The starting design is a 65-residue minibinder set against the beta subunit of an aromatic-ring-hydroxylating dioxygenase from Hyalangium sp. Every structure and binding outcome here comes from computer prediction rather than measurement.

The target: MYDDALEVRHLAESLLYRYATCLDDGPLEHWPRCFTEGGHYRLIPRENLEQNVPVALMNCTSRQQLEECVTTLQRAHATVPYACRHLYTNIQIEQPRGGRTLVRANYAIYHTVEEGEVDLLSMGRLEARVLLDPQPLFERMDVIYEVCRLSGLKVYPL

The starting binder: DSSDDLEEFIKFIIKQVARQMGASKSQAEKAYDHFRKKFKKNDDFDFDDLVKFTRELQKFFEENR

Here is the predicted structure of the unmutated complex.
């Protein structure tokens, strides 16, 4: 148990960084592959958490629904800057139970607007559950944003 | 075309909220008909507007079961 803590942290962080790389560098089609077949992704405004039904801007309840969301978003709102960069801090990883671990972190996403200028696109926190075996995959990822400055008609996974 | 993009975006948001609220396909279509007039082709639509829209949709589905 204790001797595996560094390995669990490595696996969970590697998955999180792979997730972010898919979103930052693409291709977006690889993003659903970070999830189990029944994986659940929600993009939730923090203000909505206090509702009886905390309505999410994106709510995908399977890898297949994640793939459908990607297709829909690319068709409808295909312009997301590849110059985005996810930064994670305060990554907290619980001891695994039943081959799973809970992950919490703060995130900030920056993007370049023009050459030499960097703007904060979004910040908030995430809460995830990771299935560690046979390879680390998200069973659940809740991205709870505090601010998001995507303008226009864009909802892109964070 | 930005008009088609707006329409698809509104439909996407309505679909996401309807599914979360357990609303029927018919209720989602009514929501689209109700809200489509509120959006202009060139509106500056930010995330605060999106959050407000999701809350208006939730109210709509609660009131129009």
């Amino acid at each position: 148990m204790y001797d595996d803590a560094l390995e669990v942290r490595h696996l969970a962080e590697s998955l999180l960084y792979r997730y972010a790389t898919c979103l930052d560098d693409g291709p977006l089609e690889h993003w659903p592959r970070c999830f189990t077949e029944g994986g659940h992704y929600r993009l939730i405004p923090r203000e909505n958490l206090e509702q009886n039904v905390p309505v999410a801007l994106m709510n995908c309840t399977s890898r297949q629904q994640l793939e459908e969301c990607v297709t829909t978003l690319q068709r409808a709102h295909a312009t997301v800057p590849y110059a985005c960069r996810h930064l994670y801090t305060n990554i907290q990883i619980e001891q695994p139970r039943g081959g799973r671990t809970l992950v919490r972190a703060n995130y900030a996403i920056y993007h370049t607007v023009e050459e030499g200028e960097v703007d904060l696109l979004s910040m908030g926190r995430l809460e995830a559950r990771v299935l560690l075996d046979p390879q680390p995959l998200f069973e659940r990822m809740d991205v709870i944003y505090e601010v998001c400055r995507l303008s226009g008609l864009k909802v892109y996974p964070l | 075309d930005s008009s088609d993009d707006l329409e698809e975006f509104i439909k996407f948001i309505i679909k996401q909220v309807a599914r979360q609220m357990g609303a029927s396909k018919s209720q989602a279509e009514k929501a689209y008909d109700h809200f489509r007039k509120k959006f202009k082709k060139n509106d500056d639509f930010d995330f605060d507007d999106l959050v407000k829209f999701t809350r208006e949709l939730q109210k709509f589905f609660e009131e129009n079961r």

The binder meets the target with its first helix, its third helix and a loop. On the first helix, Leu6 and Phe9 lie against target Leu153, while Gln16 and Gln20 hydrogen-bond to the backbone of target Asn59 and Ala56. The loop lays Phe45 and Phe47 on a largely hydrophobic surface, and the third helix brings Val51 to target Pro45 and Gln58 to target Val55.

Binder Leu6 and Phe45 both rest on target Leu153, and Phe45 shares a backbone hydrogen bond with target Gly152. Is the variant with L6R and F45S a stronger binder? No, it is predicted to bind about as well. Both new residues still reach Leu153. The hydrogen bond goes, but binder Phe12 picks up target Cys69 and binder Leu50 picks up Leu153, which may compensate. We keep the starting design.

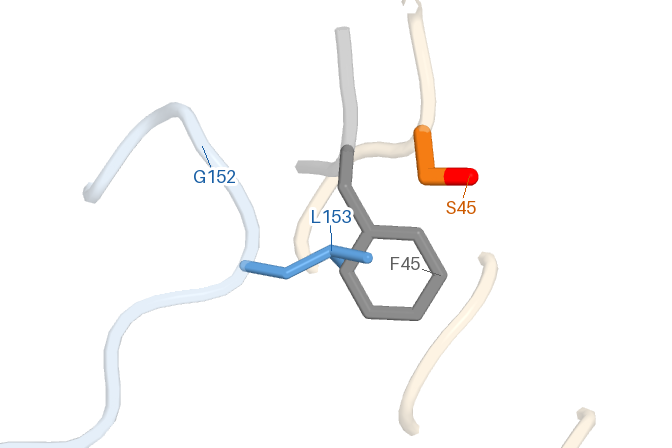
F45S beside target Gly152 and Leu153, with the old side chain in gray, the new one in orange and target residues in blue. Only one of the repeated predictions is pictured each time, with dashes for its possible hydrogen bonds; some don't hold up in repeat predictions, and the text doesn't count them.

Binder Phe47 sits among target Leu57, Tyr145, Cys148 and Leu150. Is the F47Y variant predicted to bind more strongly? No, it appears comparable. Its placement is uncertain, so we cannot say what the added hydroxyl does, and we leave it behind.

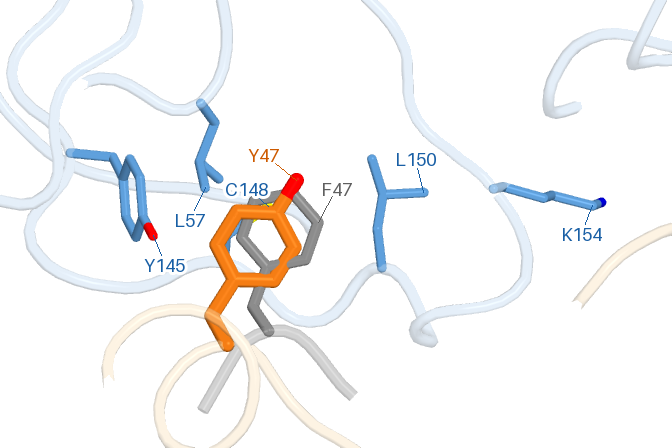
F47Y with target Leu57, Tyr145, Cys148 and Leu150.

Binder Leu6 touches target Leu153, and binder Phe12 covers target Thr72 and Leu73. Is this binder improved by L6V with F12V? It appears not; predicted binding hardly changes, and we keep neither. Val6 only grazes Leu153, and Val12 has no lasting contact. New contacts may offset this, including a hydrogen bond from binder Arg55 to the backbone of target Glu47.

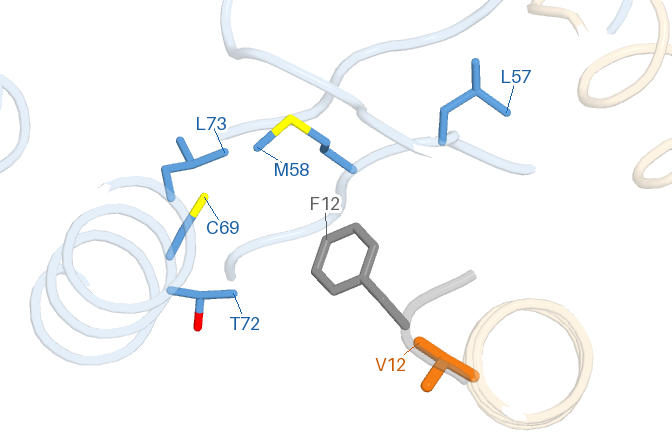
F12V with target Cys69, Thr72 and Leu73.

Binder Gln20 lies along target Val55, Ala56 and Asn59, hydrogen-bonding to the Ala56 backbone. Does Q20K tend to improve or spoil binding? It is predicted to spoil it, and we drop it. No reliable pose emerges, but a longer, charged lysine probably cannot reproduce the fit of a neutral amide against the backbone.

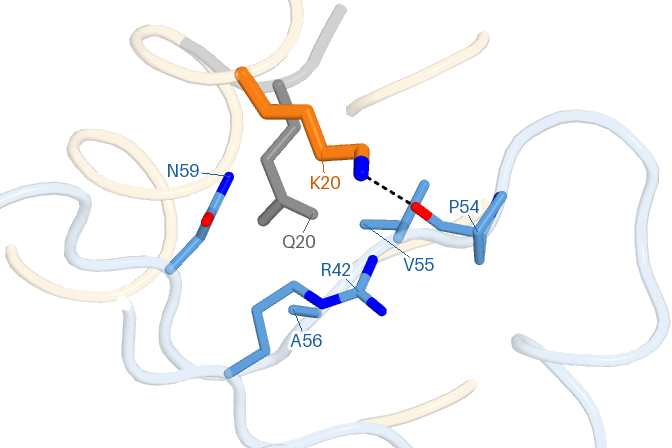
Q20K with target Val55, Ala56 and Asn59.

Binder Val51 presses against target Pro45. Does predicted binding get worse or better with V51G? Better, most likely, and this becomes the best design so far. Glycine only brushes target Pro45, Asn48 and Tyr145. Binder Ile13 gains target Leu57 and binder Leu50 gains target Leu150, while binder Phe45 loses its backbone hydrogen bond and binder Phe47 gives up target Leu57 and Cys148. Glycine usually costs helix stability, but removing the side chain here may let the helix settle more comfortably against the target.

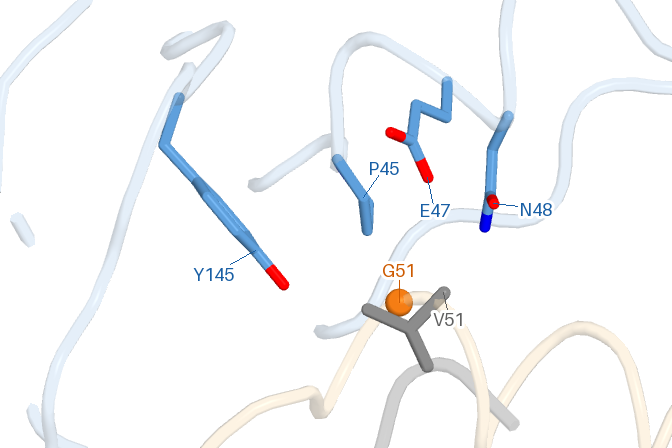
V51G with target Pro45, Asn48 and Tyr145.

With Gly51 in place, binder Gln20 still bonds to the backbone of target Ala56 and touches target Asn59. Does the Q20V variant bind less or more avidly than the best design so far? Far less avidly, by prediction, so Gln20 stays. The pose is unresolved, but valine is short and its side chain cannot hydrogen-bond, which plausibly explains the loss.

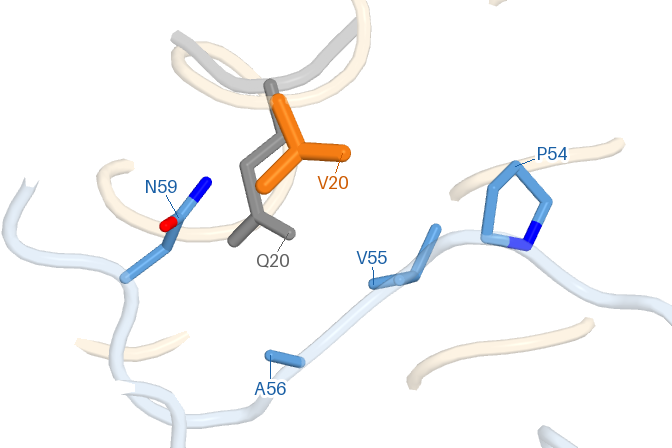
Q20V with target Val55, Ala56 and Asn59.

Binder Ser3, near the start of the first helix, has no persistent contact with the target. Is the S3D variant a stronger binder? No, it is expected to bind about as well. Aspartate also stays clear of the target, so its charge probably has little to act on. We keep serine.

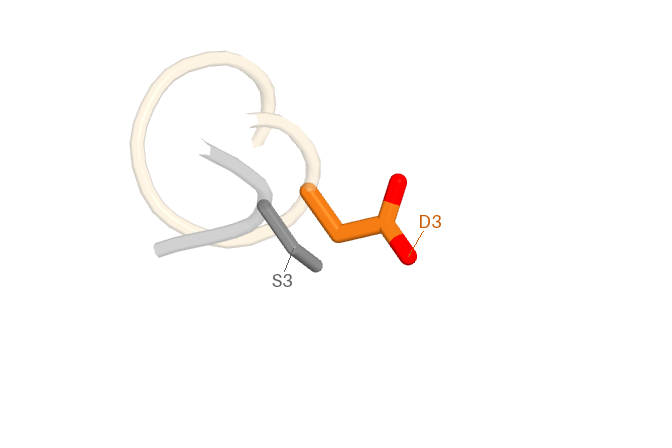
S3D, with no target residue near enough to draw.

Binder Phe12 now touches target Met58, Cys69, Thr72 and Leu73, while binder Gly51 skims target Pro45, Asn48 and Tyr145. Is the variant with F12L and G51F predicted to bind more strongly? No, it appears to bind far more weakly, and we discard it. It has no trustworthy pose. A ring at position 51 could crowd the target, and leucine could cover less surface at 12, but this variant cannot separate the two.

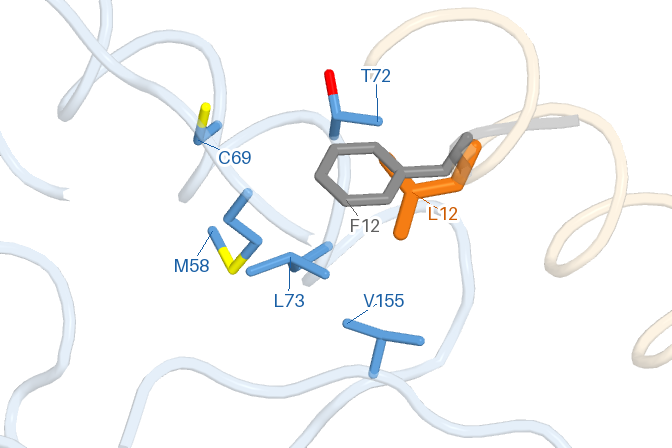
F12L with target Met58, Cys69, Thr72 and Leu73.

Binder Asp5 grazes target Ala76, and binder Gln20 bonds to the backbone of target Ala56. Is this binder improved by D5N with Q20S? It appears not; predicted binding worsens, and neither is kept. The placement is doubtful. Serine may be too short to make glutamine's bond, though the pair alone cannot assign blame.

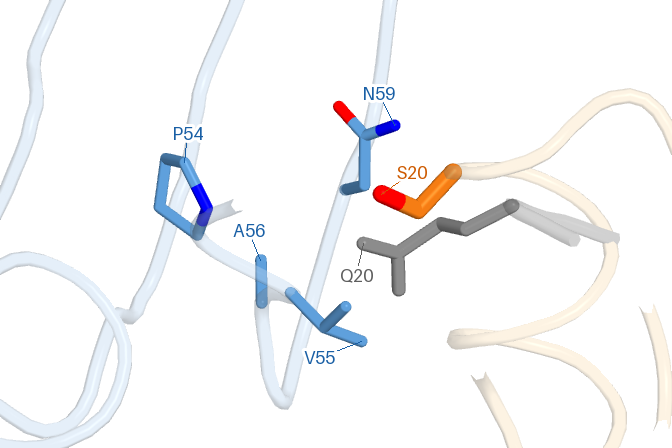
Q20S with target Val55, Ala56 and Asn59.

Binder Gln16 touches target Met58 and bonds to the backbone of target Asn59, one helical turn from Gln20 and its bond to target Ala56. Do Q16A and Q20K together tend to improve or spoil binding? They are predicted to spoil it badly, and both glutamines stay. No dependable pose results. Losing both amides probably loosens the helix from this stretch of backbone. Q20K alone did less harm, but before V51G, so the share of Q16A is uncertain.

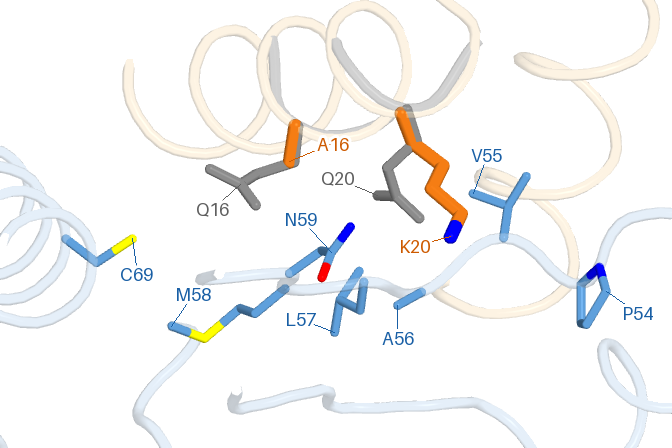
Q16A and Q20K laid onto the earlier design's pose, with target Ala56, Met58 and Asn59.

Consider binder Gln20 again, against target Ala56 and Asn59. Does predicted binding get worse or better with Q20W? Worse, most likely, and we set it aside. The binder cannot be placed with assurance. Tryptophan has a hydrogen-bond donor, but its rigid, bulky ring probably cannot present it where glutamine does.

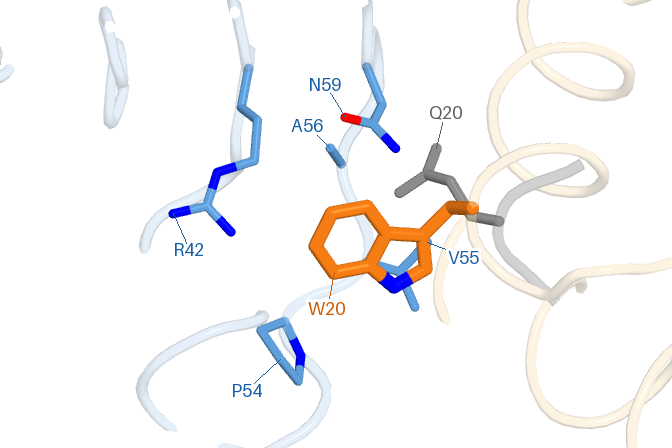
Q20W with target Val55, Ala56 and Asn59.

Binder Asp5 makes only glancing contact with target Ala76. Does the variant with D5N alone bind less or more avidly? About equally avidly, by prediction, so we keep aspartate. Asparagine brushes target Ala76 and Leu153, and binder Leu50 leaves target Leu150. This points to Q20S as the likely cause of the loss when the two were paired.

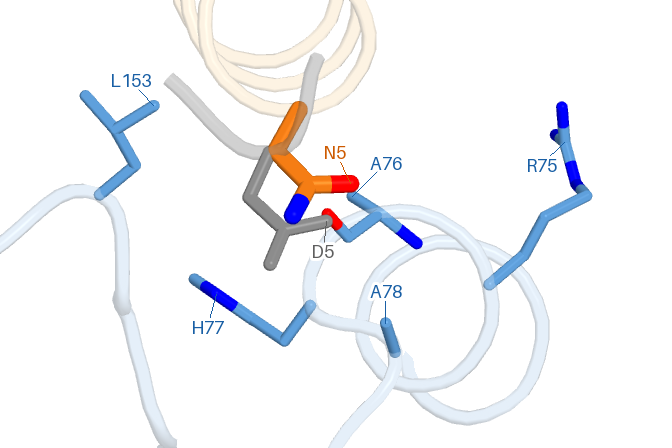
D5N with target Ala76 and Leu153.

Binder Val17 touches target Val55, while binder Thr54 lies against target Leu57 and hydrogen-bonds to target Asn48. Is the variant with V17I and T54Q a stronger binder? No, its predicted binding is about the same, and we keep neither. Ile17 still meets Val55. Gln54 touches target Pro45 and Leu57 and bonds to target Tyr145 and the Val55 backbone, but binder positions 54 and 55 both lose their bonds to Asn48. The new hydrogen bonds may merely replace the old.

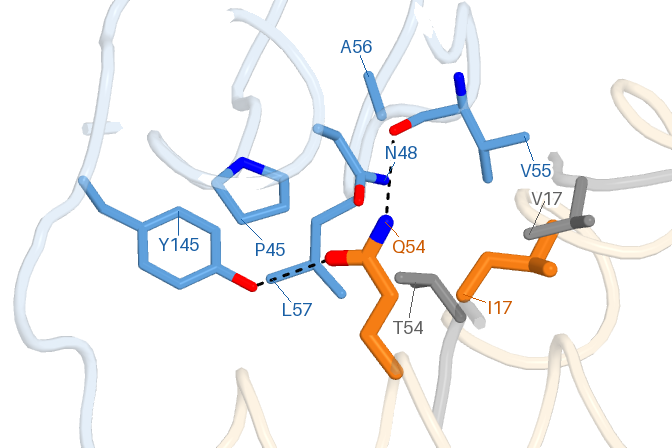
V17I and T54Q with target Asn48, Val55, Leu57 and Tyr145.

Binder Arg55 forms a salt bridge with target Glu47, hydrogen-bonds to target Asn48 and leans on target Gln51. Is the R55S variant predicted to bind more strongly? No, it appears to bind more weakly, so arginine stays. The pose is unsettled, but serine lacks both the reach and the positive charge that seem to suit this polar patch.

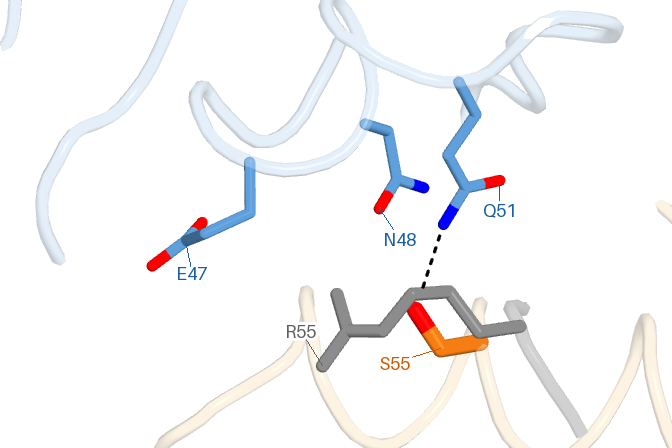
R55S with target Glu47, Asn48 and Gln51.

Binder Gly51 lies just within reach of target Pro45, Asn48 and Tyr145. Is this binder improved by G51Y? It appears not; predicted binding worsens, and glycine stays. There is no firm pose to inspect. Still, glycine outdoes both valine and tyrosine, and the variant containing G51F fared poorly, all suggesting that room here is scarce.

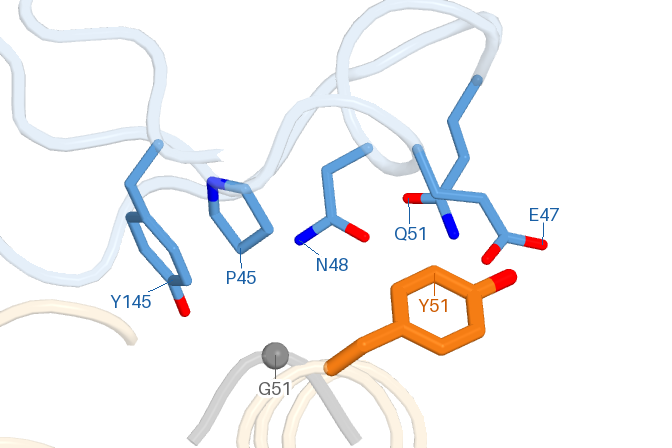
G51Y with target Pro45, Asn48 and Tyr145.

Binder Gln20 reaches the backbone of target Ala56 with its amide. Does Q20N tend to improve or spoil binding? It is predicted to spoil it, and we pass it over. Asparagine offers the same amide on a chain one carbon shorter. Although its pose is uncertain, the result suggests that this site needs glutamine's length as well as its chemistry.

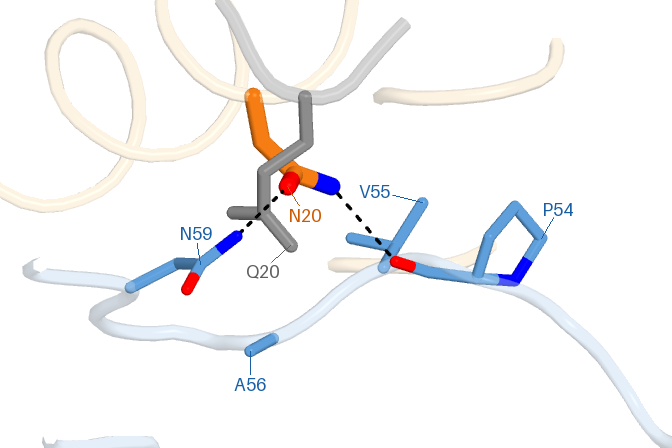
Q20N with target Val55, Ala56 and Asn59.

Return to binder Arg55 and its partners, target Glu47, Asn48 and Gln51. Does predicted binding get worse or better with R55H? Worse, most likely, so we retain arginine. The placement is unclear, but histidine is shorter and mostly uncharged at neutral pH. Like serine, it probably cannot sustain the salt bridge.

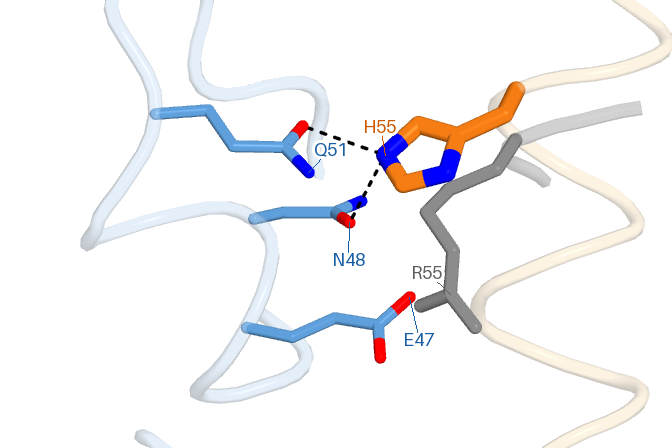
R55H with target Glu47, Asn48 and Gln51.

Binder Gln58 touches target Val55. Does the Q58Y variant bind less or more avidly? More avidly, the prediction says, making it the best design so far. Tyrosine spreads across target Val53, Pro54 and Val55, a nonpolar loop that likely suits a broad ring better than an amide. Binder Met21 also reaches Val55, and binder Phe47 regains target Leu57 and bonds through its backbone to target Tyr145, although binder Leu50 leaves target Leu150.

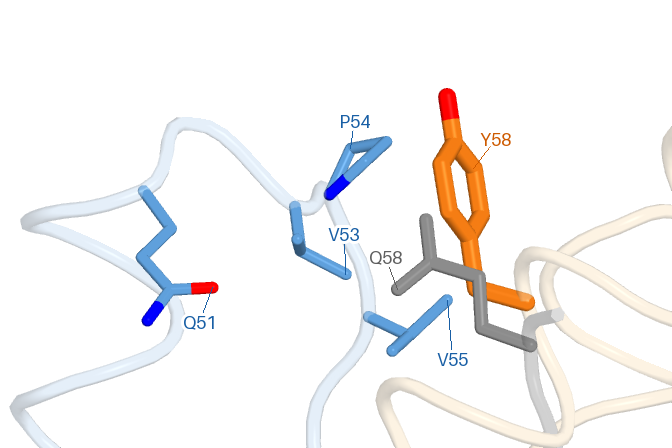
Q58Y with target Val53, Pro54 and Val55.

Binder Ile13 touches target Leu57. Binder Phe47 lies among target Leu57, Tyr145, Cys148 and Leu150, with backbone hydrogen bonds to Tyr145 and Cys148. Is the variant with I13V and F47R a stronger binder? Yes, it is predicted to be far stronger, and we keep both. Val13 still touches Leu57, whereas Arg47 leaves the old site for target Leu153. Salt bridges appear from binder Asp5 to target Lys154 and from binder Asp48 to target Arg149. These may outweigh some lost hydrophobic contact and the unfavorable approach of binder Asp49 to target Glu47. The gain could come from a resettled interface, and neither substitution can be credited alone.

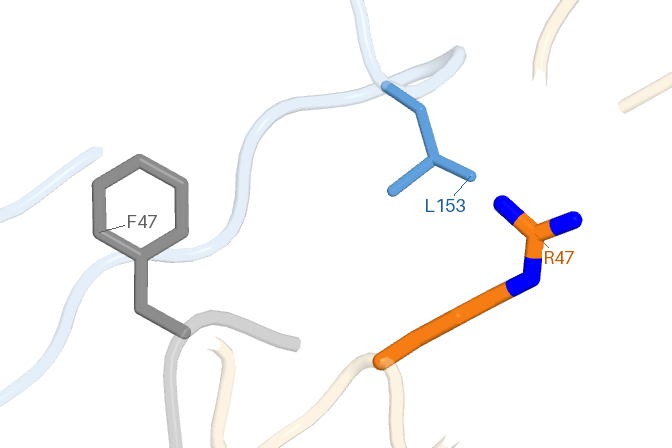
F47R with target Leu153, the old binder laid onto the new pose.

That variant is the best overall. It carries I13V, F47R, V51G and Q58Y, and is predicted to bind far better than the starting design, with a confidently modelled interface.

The final binder: DSSDDLEEFIKFVIKQVARQMGASKSQAEKAYDHFRKKFKKNDDFDRDDLGKFTRELYKFFEENR

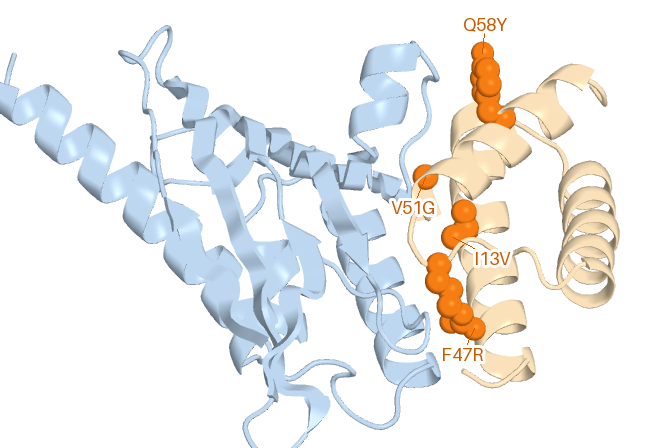
The final complex, with the target pale blue, the binder pale orange and side chains that differ from the start as orange spheres.

So what does this target want? The predictions favor glutamine at binder position 20, bonding to the backbone of target Ala56, with Gln16 doing likewise at target Asn59, though Gln16 was never changed alone. They favor a long, positive arginine at binder position 55 for target Glu47 and Asn48, glycine at 51, where the helix comes close to the target, and tyrosine at 58 across target Val53, Pro54 and Val55.

Around these, the modelled interface uses hydrophobic side chains: binder Leu6 and Phe9 on target Leu153, Val13 on target Leu57, Val17 and Met21 on target Val55, and Leu50 on target Cys148 and Leu150. Binder Arg47 is favored in company with Val13, an arrangement in which binder Asp5 and Asp48 pair with positive charges on the target. The predictions argue against replacing Gln20, shortening or neutralizing Arg55, and adding bulk at binder position 51.